A nanobody against a LytTR family transcriptional regulator: mutations and their predicted effects

The target is a LytTR family transcriptional regulator from Sphingobacteriaceae, perhaps one domain of it: MQQLILNSKHVLVFEPSGSKIRIVVLEEGIESVCRKETLKNLKRFLTSKETKIFKGRLQLHKVNDAVEIIVKDKPIAIISTASLEKILNNLQ
The starting nanobody, numbered sequentially from its first residue: EVQLVESGGGLVQAGGSLRLSCAASGSNFIILLAGWYRQAPGKQRVVVASITRGGTASYSNSVKGRFTISRDNAKNTVYLQMNSLKPEDTAVYYCWLRISARKSYWGQGTQVTVSS

Here is the predicted structure of the unmutated complex.
């Protein structure tokens, strides 16, 4: 399990879920949205030409060297690609 | 059922230190993620620090370098060491625990007051 405080209201959590990782955004300690994805696909997103991953209530958008976190169509935080890569490397 | 008991709050002068404790009791649970939140008068409850079962901590920018979250898994207790306290740290501090993907608990809160 890995986690990152995004801002005053939100915590990003990466937790094991079988063969996948459960990506969760907590809002004031309560799960707001989640998405399951493989660690392989998450890492591939960071290095690929694709600028967006996931469709629906949780989305990640690459903008320059950063990843914007979109919850229910609202950008709530931006984290560096390096920070996300470090988190993903610590999940293995 | 899990019960949380917070302690260690109080009145302290600016520049001082306090240590908050959150003891969790109950049957057959594991703390997957723990955190401290705070709520100043008239403001929303905000996250201050969090820690994973493995001991990886994260902090809000406002407390980074001054506050340290830790946990004792054997005692099911979570701590917040608060150093270099400022008047803007004045708030009710809440312990929060996540024990499964879908189950979490809040403490009742402990008042921290930092006088200038």
Every structure and outcome here is computed, not measured: each verdict on binding is a prediction that rests on a model's own scoring of the interface.

What happens if the nanobody's CDR2 takes Y59D while its CDR3 takes R98S? This double mutant underperforms the starting design in silico, so the start remains the working design. In the start, Y59 only grazes the target's I5, while R98 forms salt bridges with the target's E15 and E31, despite having the like-charged R22 nearby. The mutant yields no pose firm enough to show new contacts. A plausible reason is that serine, short and uncharged, cannot replace the salt bridges, but Y59D changes at the same time and the two effects cannot be separated.

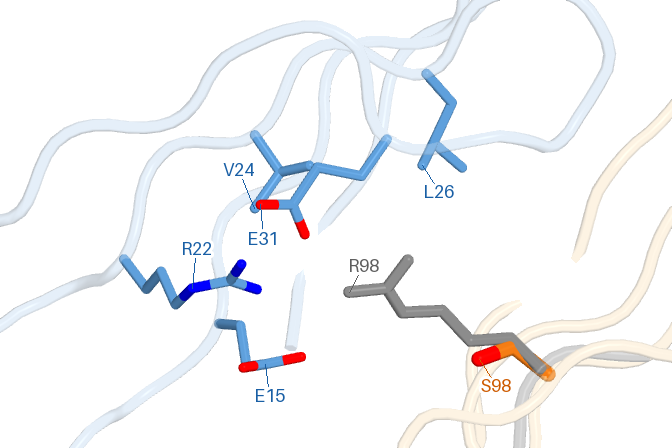
Close-up of the nanobody's R98S, with the old side chain in gray, the new one in orange and target residues E15, R22, V24, L26 and E31 in blue. These views use one predicted model apiece and draw its polar contacts as dashes; only those that persist from model to model count as bonds in the text.

How does the working design respond to T52A, a single mutation in CDR2? It becomes inferior by the score, and T52 stays. That threonine lies against M1, Q2 and Q3 at the start of the target's chain. Alanine is smaller and has no hydroxyl, so it probably offers these residues less to touch, although the model gives no trustworthy pose in which to check this.

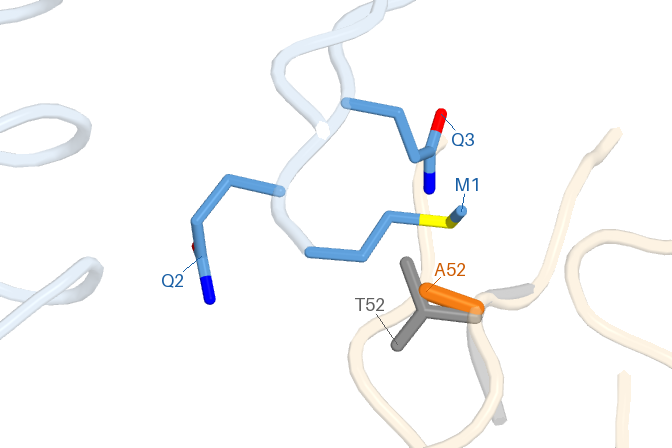
Close-up of the nanobody's T52A, laid onto the earlier design's pose, with target residues M1, Q2 and Q3.

Can position 33 in CDR1 hold a larger, aromatic side chain, as in L33Y? By the score it does worse, and the leucine is kept. L33 packs against the target's Q3. Tyrosine is bulkier and carries a hydroxyl, so it may not fit the space leucine fills; with no reliable pose for the mutant, that remains a guess.

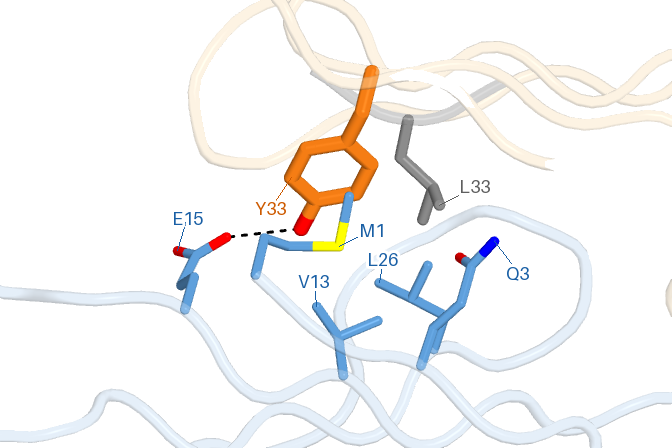
Close-up of the nanobody's L33Y, with target residues M1, Q3, V13, E15 and L26.

And if the same position goes small and polar instead, with L33S? The mutant comes out roughly level with the working design, which is left unchanged. Serine gives up leucine's packing on the target's Q3 but makes a hydrogen bond to that same residue. Elsewhere, V47 no longer packs on V11, and the backbones of S50 and T56 lose their hydrogen bonds to Q3. The new polar contact may roughly offset these losses.

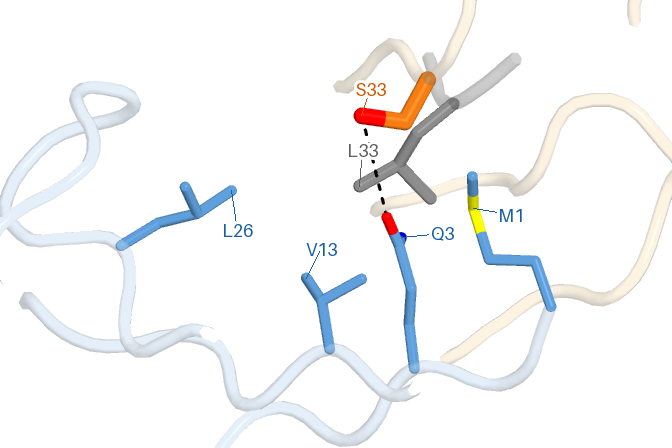
Close-up of the nanobody's L33S, with target residues M1, Q3, V13 and L26.

What do R98Q and A101P do together in CDR3? The pair is inferior to the working design by the score and is not carried forward. R98 holds the salt bridges to the target's E15 and E31, while A101 makes only marginal contact with E15, R22 and E31. Glutamine is polar but uncharged, so it cannot form a salt bridge, which may be part of the cost. The proline could matter too, and no dependable pose exists to tell the two apart.

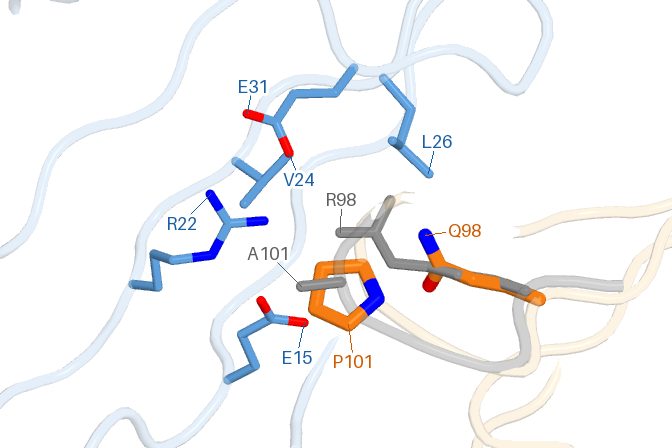
Close-up of the nanobody's R98Q and A101P, with target residues E15, R22, V24, L26 and E31.

What follows from two neighboring changes in CDR1, I31Y and L32H? This mutant outperforms the working design in silico, and both mutations are carried forward. Position 31 has no steady contact with the target before or after. Position 32 changes more: the leucine hardly reaches the target's M1, whereas the histidine packs against it. That new contact is the visible difference, but the mutations arrive together, so the gain belongs to the pair.

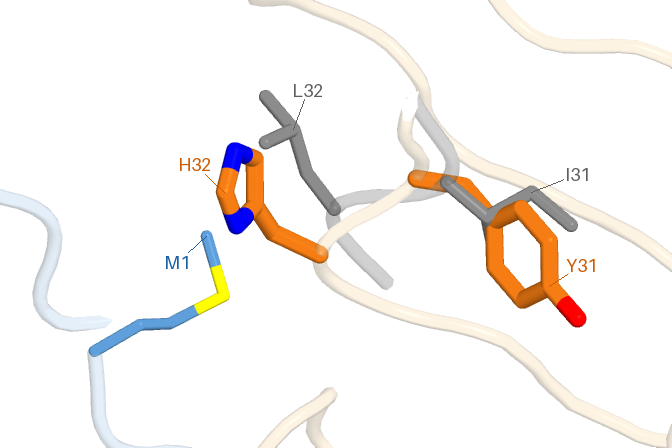
Close-up of the nanobody's L32H and I31Y, with target residue M1.

Does the new CDR1 change the result for R98Q with A101P? It does not: the pair again underperforms, now against the updated working design, and both original residues stay. Here R98 packs on the target's L26 as well as bridging to E15 and E31. Q98 keeps only a faint touch on L26, while P101 gains packing on R22. The proline's contact does not appear to make up for the lost charge pairing, though the two mutations are still tested only as a pair.

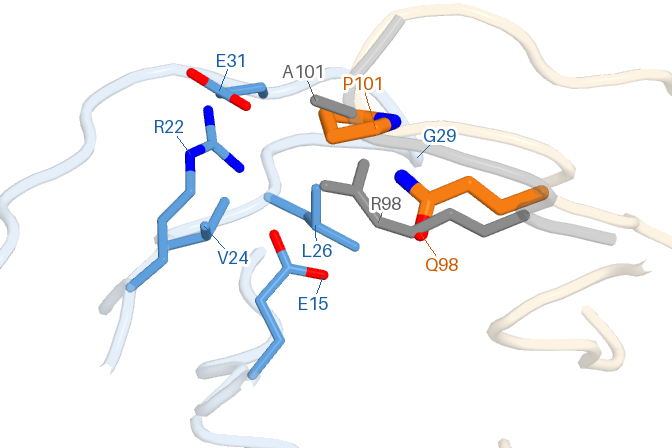
Close-up of the nanobody's R98Q and A101P in the updated design, with target residues E15, R22, V24, L26, G29 and E31.

What if position 98 gives up charge for a large aromatic ring, as in R98W? This single mutant is far superior by the score and becomes the working design. The salt bridges to E15 and E31 disappear, and so does the crowding of like charge near R22. In their place, W98 packs across the target's V13, V24 and L26. Other contacts appear as well: H32 hydrogen-bonds to E15, L33 packs on M1, and S104 hydrogen-bonds to the backbone of G29. The likely lesson is that this spot is largely hydrophobic, and a broad nonpolar surface suits it better than a charge.

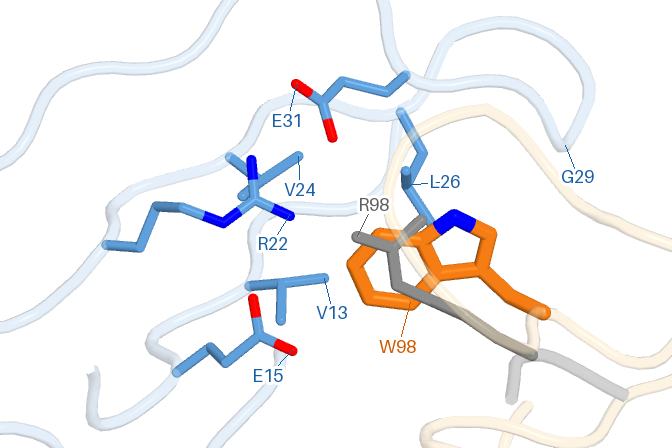
Close-up of the nanobody's R98W, with target residues V13, E15, R22, V24, L26, G29 and E31.

How does the tryptophan design fare with I51P in CDR2 and A101K in CDR3? It falls far behind in silico, and neither mutation is kept. Some contacts are gained: the backbone of P51 hydrogen-bonds to the target's Q3, W98 also packs on E31, and S100 hydrogen-bonds to E15 and R22. But K101 packs on R22 and sits near K36, both carrying its own positive charge. H32 loses M1 and E15, and T52 loses M1. Like-charge repulsion may contribute, but the contacts do not fully account for so large a drop, nor do they divide it between the two mutations.

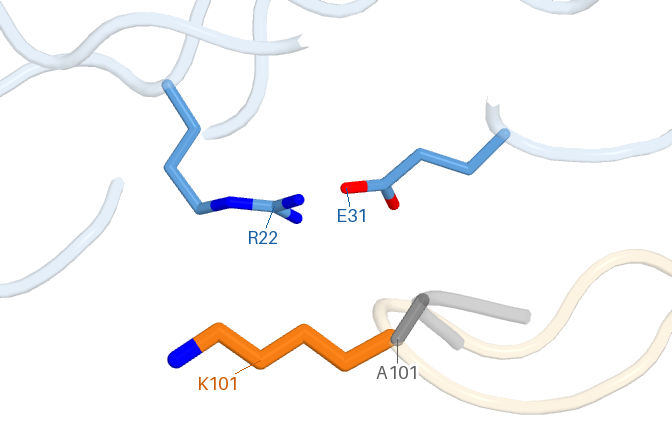
Close-up of the nanobody's A101K, with target residues R22 and E31.

What does T56E do in CDR2? On its own it outperforms the working design, and it is carried forward. T56 reaches the target only through its backbone, which hydrogen-bonds to Q3. E56 keeps that bond, and its side chain adds two more, one to Q3's side chain and one to Q3's backbone. A longer, polar side chain probably suits this polar stretch of the target.

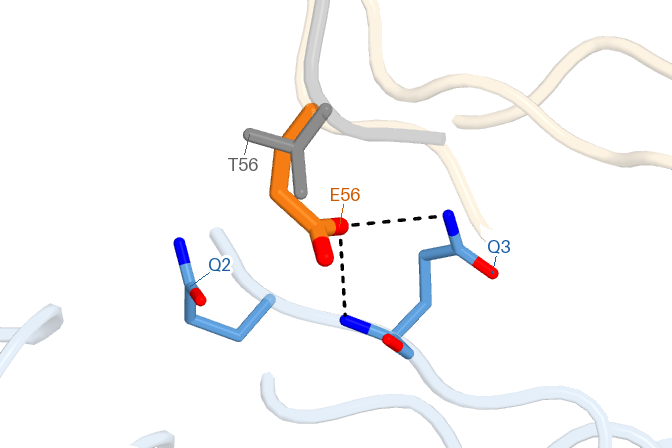
Close-up of the nanobody's T56E, with target residues Q2 and Q3.

Would a greasy side chain serve at position 50, also in CDR2, through S50L? By the score the mutant is inferior, and S50 stays. The serine hydrogen-bonds to the target's Q3 through both backbone and side chain. L50 packs on I5 and V11 instead, Y37 gains packing on G29, and S58 gains a hydrogen bond to Q3. Against that, L33 loses M1, and E56 loses two of its bonds to Q3. The added nonpolar contact seems not to repay the polar contacts given up around Q3.

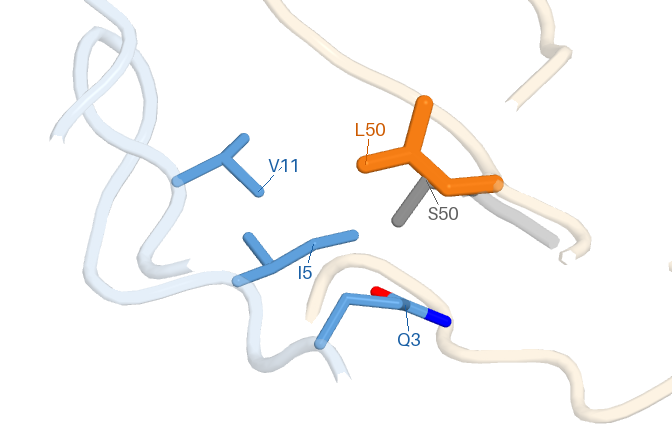
Close-up of the nanobody's S50L, with target residues Q3, I5 and V11.

What becomes of the working design with S58Y in CDR2 and W98D in CDR3? The double mutant is far inferior by the score and is dropped. S58 packs on the target's L4 and I5 and hydrogen-bonds to the backbone of I5, while W98 covers M1, V13, V24 and L26. Aspartate is small and charged, a poor match for that nonpolar patch, which may explain much of the fall. S58Y could share the blame, and the model offers no settled pose to examine.

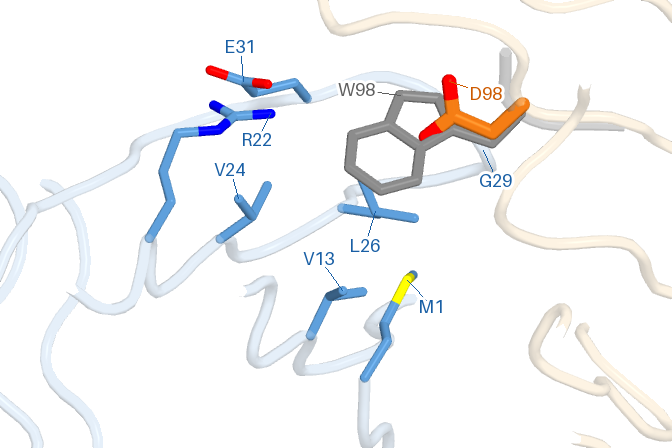
Close-up of the nanobody's W98D, laid onto the earlier design's pose, with target residues M1, V13, R22, V24, L26, G29 and E31.

Is any aromatic ring enough at position 96 in CDR3, as W96F asks? Apparently not, since the mutant underperforms in silico and the tryptophan is retained. W96 packs on the target's L26 and G29, and its side chain hydrogen-bonds to the backbone of G29. F96 keeps no lasting contact with the target. Phenylalanine is smaller and has no hydrogen-bonding group, so it cannot replace that bond.

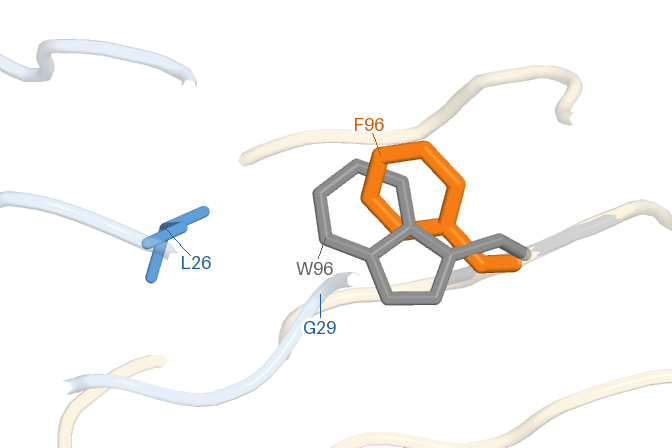
Close-up of the nanobody's W96F, with target residues L26 and G29.

How do H32F in CDR1 and S58E in CDR2 perform together? They score below the working design, and neither is adopted. F32 still packs on the target's M1 and now on E15, but the hydrogen bond from H32 to E15 is gone. E58 keeps the serine's contacts with L4 and I5 and adds packing on Q3, while E56 loses its bond to Q3's backbone. Two negative charges now lie near Q3, which may not help, but the pair cannot be untangled.

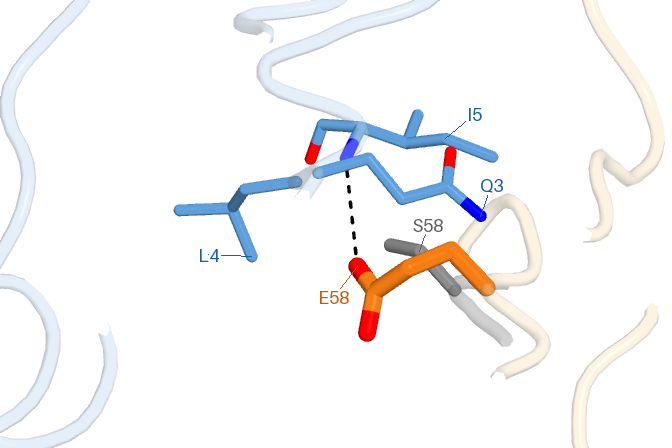
Close-up of the nanobody's S58E, with target residues Q3, L4 and I5.

Does it matter whether position 53 in CDR2 is arginine or lysine? With R53K the score hardly moves, and the working design stands. Neither side chain has a steady contact with the target, and both are long and positively charged, so a similar result is unsurprising. One hydrogen bond, from E56 to Q3's backbone, is lost along the way.

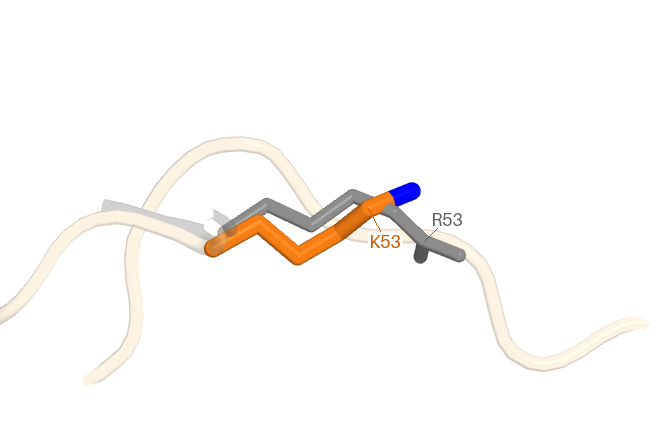
Close-up of the nanobody's R53K, with no target residue close enough to be drawn.

What does L33N do to the CDR1 leucine in the current design? It is far inferior by the score, and L33 remains. The leucine now packs on both M1 and Q3 of the target. Asparagine is polar and would offer them less nonpolar surface, but serine, also polar, scored level here in an earlier design. Polarity alone therefore does not explain the drop, and with no reliable pose the contacts cannot settle it.

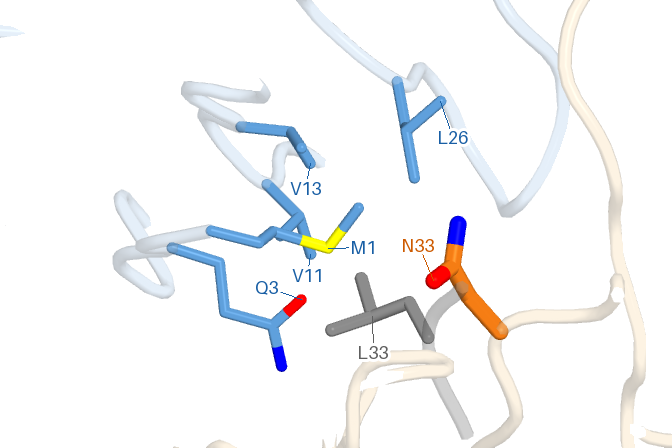
Close-up of the nanobody's L33N, with target residues M1, Q3, V11, V13 and L26.

The best design overall is the one carrying I31Y, L32H, R98W and T56E, and it is predicted to be far superior to the start: EVQLVESGGGLVQAGGSLRLSCAASGSNFIYHLAGWYRQAPGKQRVVVASITRGGEASYSNSVKGRFTISRDNAKNTVYLQMNSLKPEDTAVYYCWLWISARKSYWGQGTQVTVSS

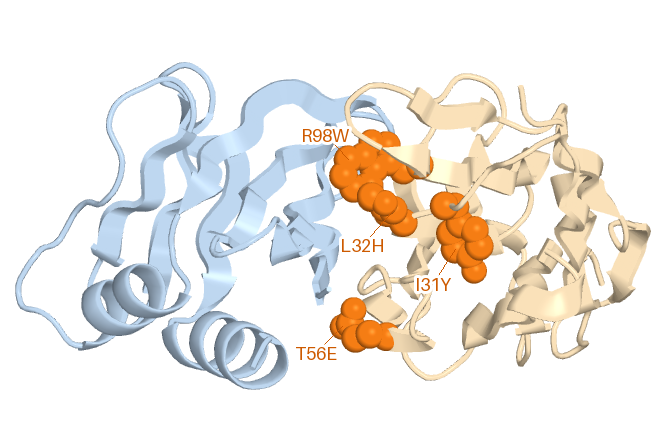
The whole final complex, with the target in pale blue, the nanobody in pale orange and the side chains that differ from the start as orange spheres.

What, then, does this target want from a binder? The predictions favor a broad aromatic residue at 98, lying over the nonpolar patch of M1, V13, V24 and L26. Tryptophan far outscores arginine there, while serine, glutamine and aspartate all appear in losing mutants, each alongside a second mutation. Position 96 also favors tryptophan, which combines packing on L26 and G29 with a hydrogen bond that phenylalanine cannot make.

Around Q3, the predictions favor polar groups: serine at 50 rather than leucine, and glutamate at 56 rather than threonine. Threonine at 52 is better kept than cut to alanine. At 33, leucine is the safest choice, since tyrosine and asparagine score worse and serine only draws level. Histidine at 32 gains contacts with M1 and E15, but its benefit is shared with I31Y. Serine at 58 looks worth keeping, though its replacements were tried only in company, and position 53 accepts lysine as readily as arginine.

What to avoid is a small or charged residue over the nonpolar patch, and nonpolar bulk where S50 bonds to Q3. The combination of I51P and A101K is also best left out, though which of the two does the harm is unknown.